The target is an RNA polymerase sigma factor from an Anaerolineales bacterium.

Target sequence: MHSQVFQRAENGDSQAQAELFRQHYPVTYRLAYSLLHHHEDAEEVAQDALAYALTNLAQYNPLRGAFTTWLYTITVSRCRNKRRRRQLAEVPLFGWLMGETKAPGAPDNPQEALLEQAETRAALHAAIRQLPQKQQEAIILRYFHELNYAEIGAIVGCSAQTAQSRVWLGQKRLSGLLSASDLMWVANSKEAR

Starting binder: MEEDEKYFRKQFEKLKKKYEKTGSEDDKDELIALIILFFYFFGPDEYPELSKEMLDFLSKLLR

Computed backbone of the complex, before any changes:
């Protein structure tokens, strides 16, 4: 059964559509960011995927799956397109150097915490990117919410059995890439100094 | 969110128990992947108690 808000949104109620947008935007953004690791691209994908879903609700078939599964299908598709275009663009190193910030950071705590957090996420992102693209998608979807393998398969366009295999292979690969030395190094980085 | 921490804590305890019973490499890999994805999604500081529990367990697991 669908909620009254969902039924009103299907009938074109703009307030219901706005409510669904607010409800689903955070999780859609986080999925897009997990796949793209780029803030501005993830914002664009999340906005575009939700706008598309809410203006095309007639295409959603509840007999074929949950609305969130359909929304994530759109999101993954747009992430795939964005990633392909993204690999052709670079920020010029010269422009970064010319726009540099002032020398003094806050003493110790807030700036160091932000830098350590960013370095940790960058190392984990690099490890995840070692996986084949389809394994990255499957393992991120598996751990992102309580998605079963049939749902993952519907989202990425494969069977439940294939989705399960991709998750299993991803788990194996991540464990091998981020074994004791790599993960413990990331966790203890400030003690290395 | 609070929903995310509750979800990950539940999964961490479940997989930890499973690995402690079986000792299998598959269960170990599943648990390590959960920890990696948790830190990938949230970083080490968003949920400090769960982060510490995961790192403490991981350091014992990998010694």
């Amino acid at each position: 059964m669908h909620s009254q808000v969902f039924q009103r949104a299907e009938n074109g109620d703009s307030q219901a559509q706005a409510e669904l947008f607010r409800q689903h935007y955070p999780v859609t953004y986080r999925l897009a960011y997990s796949l793209l690791h780029h803030h501005e691209d993830a914002e664009e994908v999340a906005q575009d995927a939700l706008a598309y879903a809410l203006t095309n609700l007639a295409q959603y078939n509840p007999l074929r799956g949950a609305f969130t599964t359909w929304l994530y299908t759109i999101t993954v598709s747009r992430c795939r397109n964005k990633r392909r275009r993204r690999q052709l663009a670079e920020v010029p190193l010269f422009g970064w150097l010319m726009g540099e910030t002032k020398a003094p950071g806050a003493p110790d705590n807030p700036q160091e915490a932000l830098l350590e957090q960013a370095e940790t996420r960058a190392a984990l992102h690099a490890a995840i990117r070692q996986l084949p693209q389809k394994q990255q998608e499957a393992i991120i979807l598996r751990y992102f919410h309580e998605l079963n393998y049939a749902e993952i398969g519907a989202i990425v366009g494969c069977s439940a059995q294939t989705a399960q295999s991709r998750v299993w292979l991803g788990q194996k690969r991540l464990s091998g890439l981020l074994s004791a030395s790599d993960l413990m190094w990331v966790a203890n980085s400030k003690e290395a100094r | 969110m609070e929903e995310d921490e509750k979800y990950f804590r539940k999964q961490f305890e479940k997989l930890k128990k499973k690995y402690e019973k079986t000792g299998s490499e598959d269960d170990k890999d599943e648990l390590i992947a959960l920890i990696i994805l948790f830190f990938y999604f949230f970083g080490p500081d968003e949920y400090p108690e769960l982060s510490k529990e995961m790192l403490d367990f991981l350091s014992k697991l990998l010694r």

All structures and changes in binding described here are computed predictions, and none has been checked by experiment.

What does D56->E do in the binder's third helix, where D56 has no lasting contact with the target?

Result: The substitution is predicted to be neutral, and the starting design remains the incumbent. E56 keeps the negative charge and also stays clear of the target.

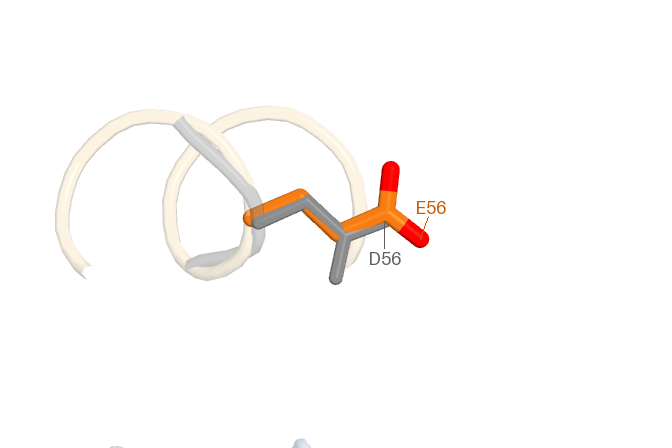
D56->E, with no target residue near enough to draw; close-ups show old side chains in gray, new ones in orange and target residues in blue. Here and below, any dashes link polar atoms that lie close in one sampled model; a bond that most other predictions lack is treated as absent in the text.

How does I36->F fare in the second helix, where I36 rests against target L174 and L178?

Result: It ranks about level with the incumbent and is not kept. F36 retains both contacts and also reaches target L124, A127 and I128. This hydrophobic patch appears to accommodate a ring without rewarding the extra bulk.

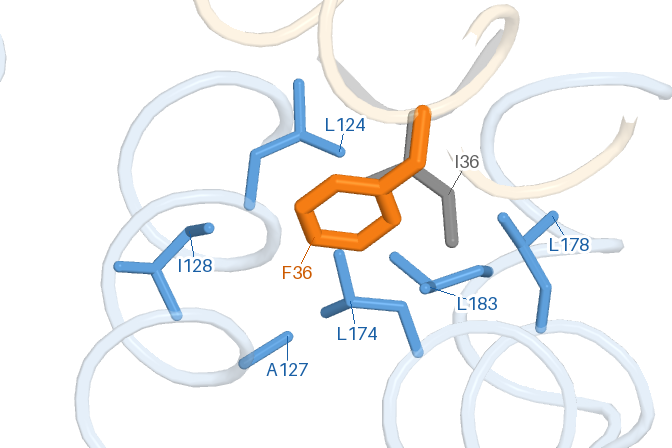
I36->F among target L124, A127, I128, L174, L178 and L183.

What about D29->N? Binder D29 lies against target Q171, K172 and S175, forming a salt bridge with the lysine and a hydrogen bond with the serine.

Result: The variant is predicted to bind more tightly and becomes the incumbent. N29 gives up the salt bridge but keeps all three neighbors and the hydrogen bond. A neutral amide may be easier to strip of water than a carboxylate, which could outweigh the lost ion pair.

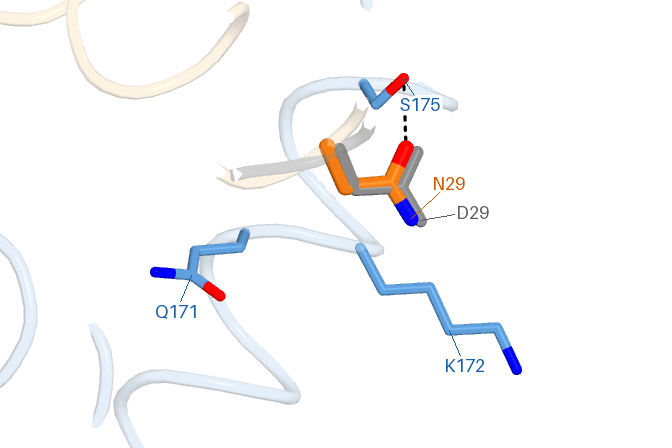
D29->N beside target Q171, K172 and S175.

What happens with E30->Y/F42->D? Binder E30 touches target Q171 and shares a backbone hydrogen bond with target Y143, while F42 only grazes target R121.

Result: A large predicted loss, so both are discarded. Y30 keeps the old contacts and leans on Y143, and D42 hydrogen-bonds to target H125. However, the binder moves on the target, and its Y40 loses its own bond to H125. Either the added ring or the new charge could be responsible.

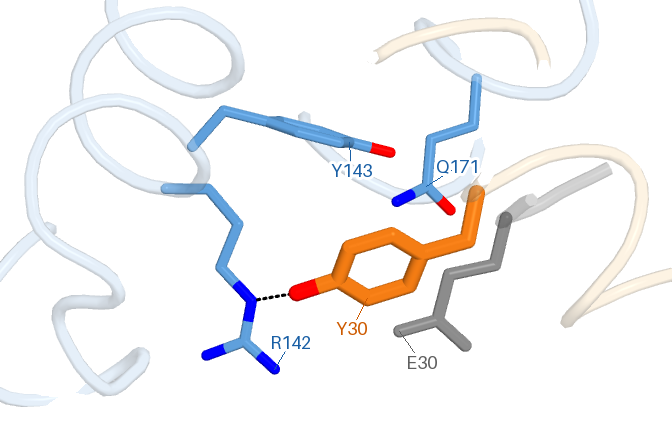
E30->Y with target R142, Y143 and Q171.

How does F8->H/L34->M/K52->G compare? Binder F8 brushes target Y143, L34 sits against that same tyrosine, and K52 has no regular partner on the target.

Result: This variant ranks far worse and is dropped. H8 lightly touches target Y143 and F144, M34 still meets Y143, and G52 skims target K190. Binder N29 loses contact with target Q171. Glycine may weaken the third helix, or the other substitutions may disturb the binder's packing, but their effects cannot be separated.

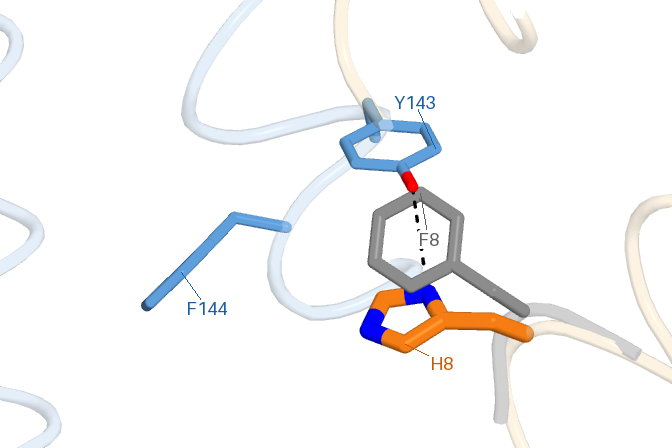
F8->H near target Y143 and F144.

What does D56->E do now that the binder carries N29? The aspartate still has no partner across the interface.

Result: Again the prediction is neutral, and the incumbent stands. E56 makes no lasting target contact either, so the two acids look interchangeable here.

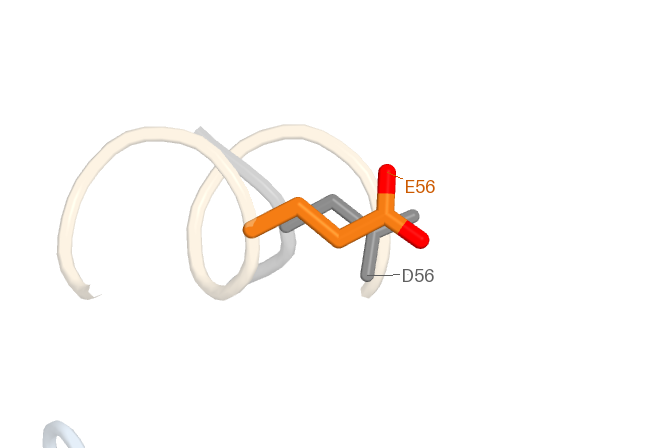
D56->E, with no target residue within drawing distance.

What is the effect of D4->N, in the first helix, where D4 forms a salt bridge with target R30?

Result: It is expected to reduce affinity, so D4 stays. N4 makes only glancing contact with R30, and a new salt bridge between binder K10 and target E146 apparently fails to compensate. The same swap that helped at position 29 hurts here, probably because this contact depends on charge.

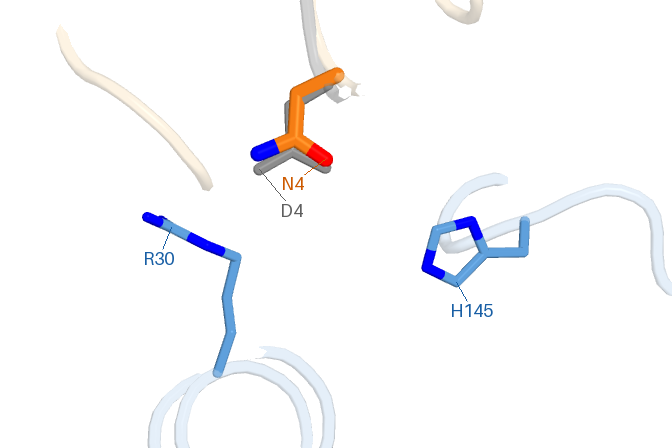
D4->N near target R30 and H145.

What comes of I36->V/D56->E? Binder I36 contacts target L174 and L178, while D56 remains outside the interface.

Result: A predicted gain, and both substitutions enter the incumbent. V36 keeps L174, leaves L178 and meets target L124 and I128. Binder F39 settles against target R121 and L124, and binder Y40 gains target I140 while losing its hydrogen bond to target H125. Since D56->E alone was neutral on the same design, the valine is the likely cause, perhaps by letting the helix seat differently.

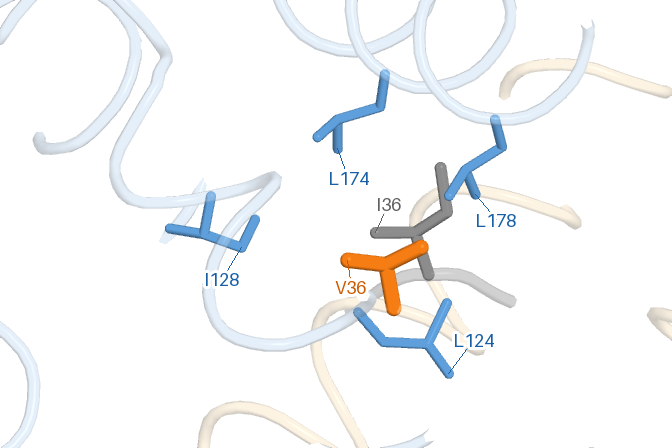
I36->V among target L124, I128, L174 and L178.

How does S51->Q rank, given that S51, in the third helix, hydrogen-bonds to target R121?

Result: About the same, and the serine is retained. Q51 loses the bond and only skims R121, while the contacts around target Y143 rearrange. The serine's hydrogen bond seems to contribute little.

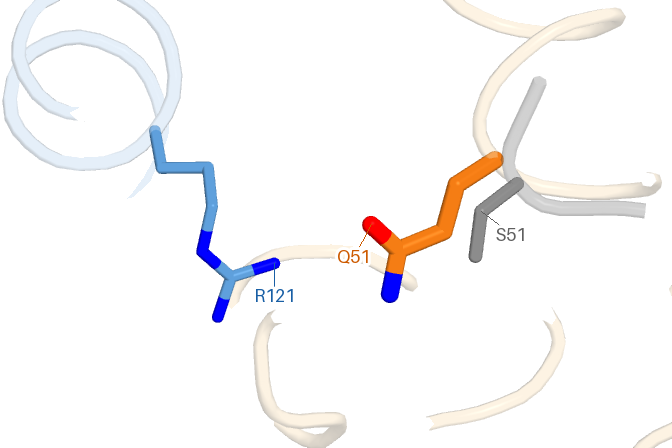
S51->Q beside target R121.

What about N29->R? In the incumbent, N29 touches target Q171 and S175 and hydrogen-bonds to the latter.

Result: The variant is predicted to bind much more weakly, so N29 stays. R29 lies against target Q171 and K172, with no bond to S175. Binder D26 loses its hydrogen bond to target W168, and binder E30 and A33 lose contacts with target Y143. Aspartate and asparagine both reach the serine, whereas arginine is probably too long and also puts a positive charge beside a lysine.

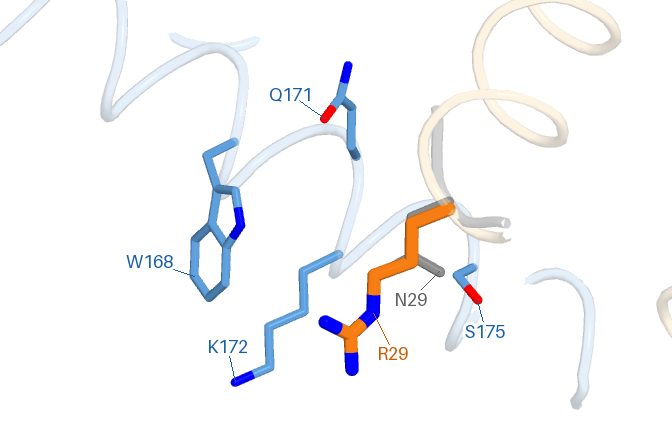
N29->R with target W168, Q171, K172 and S175.

What does P44->M do in the loop after the second helix, where P44 rests on target R121?

Result: No clear change is predicted, and the proline remains. M44 reaches target Q117 as well as R121, but binder F39, G43 and S51 all lose contacts with that arginine. The gains and losses may simply cancel.

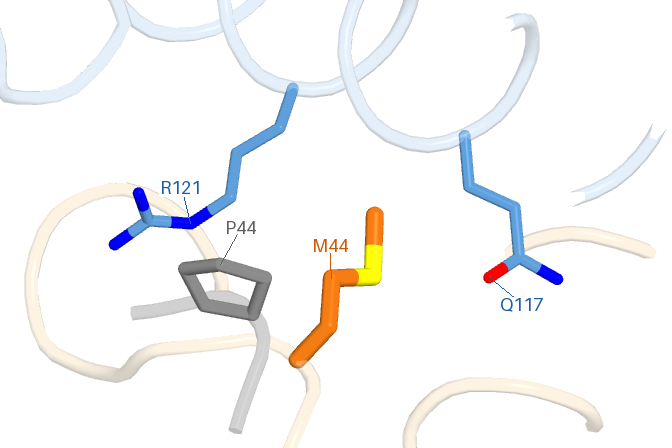
P44->M near target Q117 and R121.

How does V36->L/F39->A/F42->Q fare? Binder V36 contacts target L124, I128 and L174, F39 covers target R121 and L124, and F42 just reaches R121.

Result: The combination is predicted to be strongly deleterious and is set aside. L36 keeps L124 but trades its other partners for target L178 and L183. A39 hardly reaches the phenylalanine's former neighbors, and Q42 grazes target Y33 and R121. The binder changes position, and its L37 and Y40 both leave target I140. Removing two rings while enlarging residue 36 plausibly spoils the hydrophobic fit, though no single substitution can be blamed.

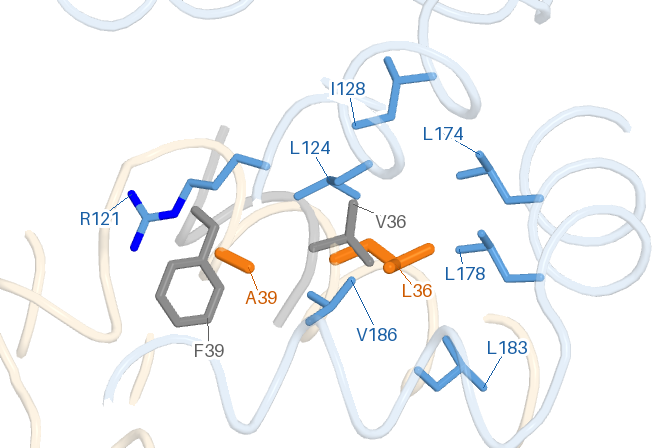
V36->L and F39->A with target R121, L124, I128, L174, L178, L183 and V186.

What is the effect of L37->V? In the second helix, L37 nestles among target I128, I139, I140 and Y143.

Result: It ranks better and gives a new incumbent. V37 touches target Y143 and F144, and binder Y7 and E30 now lie against Y143, with the E30 side chain hydrogen-bonding to it in place of the earlier backbone bond. A few neighboring contacts are lost. The shorter side chain may let the binder settle more comfortably around this aromatic pair.

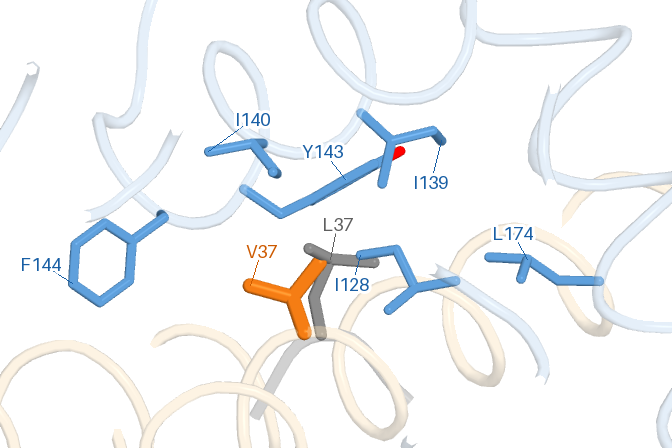
L37->V among target I128, I139, I140, Y143, F144 and L174.

What happens with Y7->R/F41->M/E46->K? Binder Y7 touches target Y143 and E146 and hydrogen-bonds to the Y143 backbone. Binder F41 contacts target S34, H37, I140 and F144, and E46, in the loop, has no consistent target partner.

Result: The trio is expected to enhance affinity, and all three are carried forward. R7 forms a salt bridge with E146, although it also comes near the positive charge of target R30. Binder Q11 takes over the bond to the Y143 backbone. M41 fits against target Y33, S34 and F144, and K46 stays out of contact. The new ion pair and the flexible methionine are both plausible contributors, but neither is tested alone.

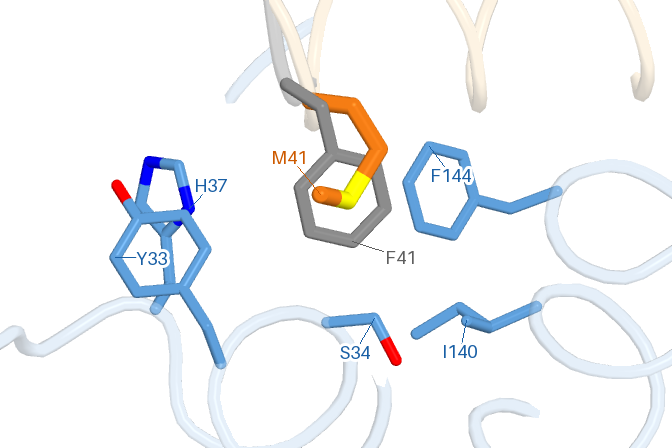
F41->M with target Y33, S34, H37, I140 and F144.

What about F42->I, with binder F42 now resting against target F144?

Result: The prediction is neutral, and F42 stays. I42 has only a light touch on F144, while binder R7 gains a hydrogen bond to that residue's backbone. The contact between the two rings appears dispensable.

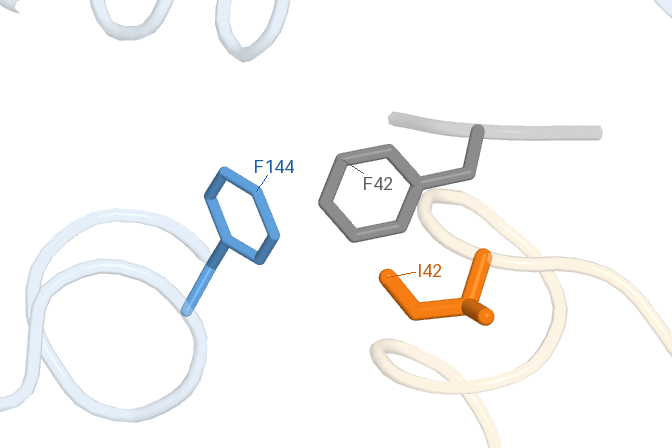
F42->I beside target F144.

The best design carries Y7->R/D29->N/I36->V/L37->V/F41->M/E46->K/D56->E and is predicted to bind far more tightly than the start, with a confidently modelled interface.

Final binder: MEEDEKRFRKQFEKLKKKYEKTGSEDDKNELIALIVVFFYMFGPDKYPELSKEMLEFLSKLLR

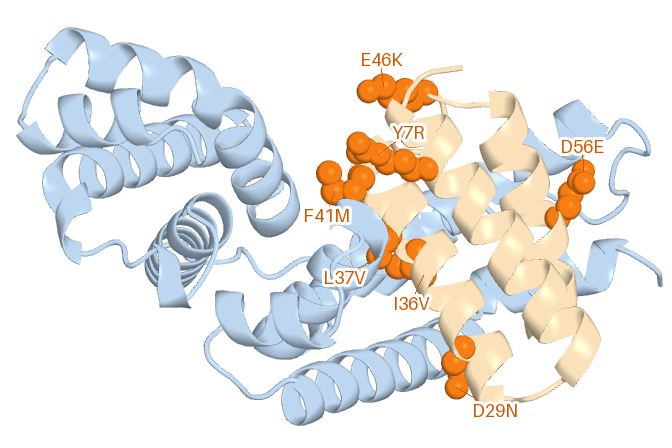
The final complex, with the target in pale blue, the binder in pale orange and side chains that differ from the start as orange spheres.

For this target, the predictions favor a binder whose second helix lays hydrophobic side chains across target L124, I128, I139, I140, Y143, F144 and L174. Fit seems to matter more than size. Valine suits binder positions 36 and 37, and phenylalanine at 36 does no better than isoleucine. Binder A33, L34, F39, Y40 and M41 complete the modelled surface, while positions 42, 44, 51 and 56 tolerate the single substitutions tried.

Among the polar contacts, the predictions favor a short, neutral side chain at binder position 29 that can hydrogen-bond to target S175, and an acid at position 4 facing target R30. Arginine at position 7 pairs with target E146, though its support comes only from a combined variant.

They argue against arginine at position 29 and against neutralizing D4. They also disfavor the combinations that put a polar residue at 42 alongside other changes to the second helix, and the one that alters F8 and L34 while placing glycine in the third helix.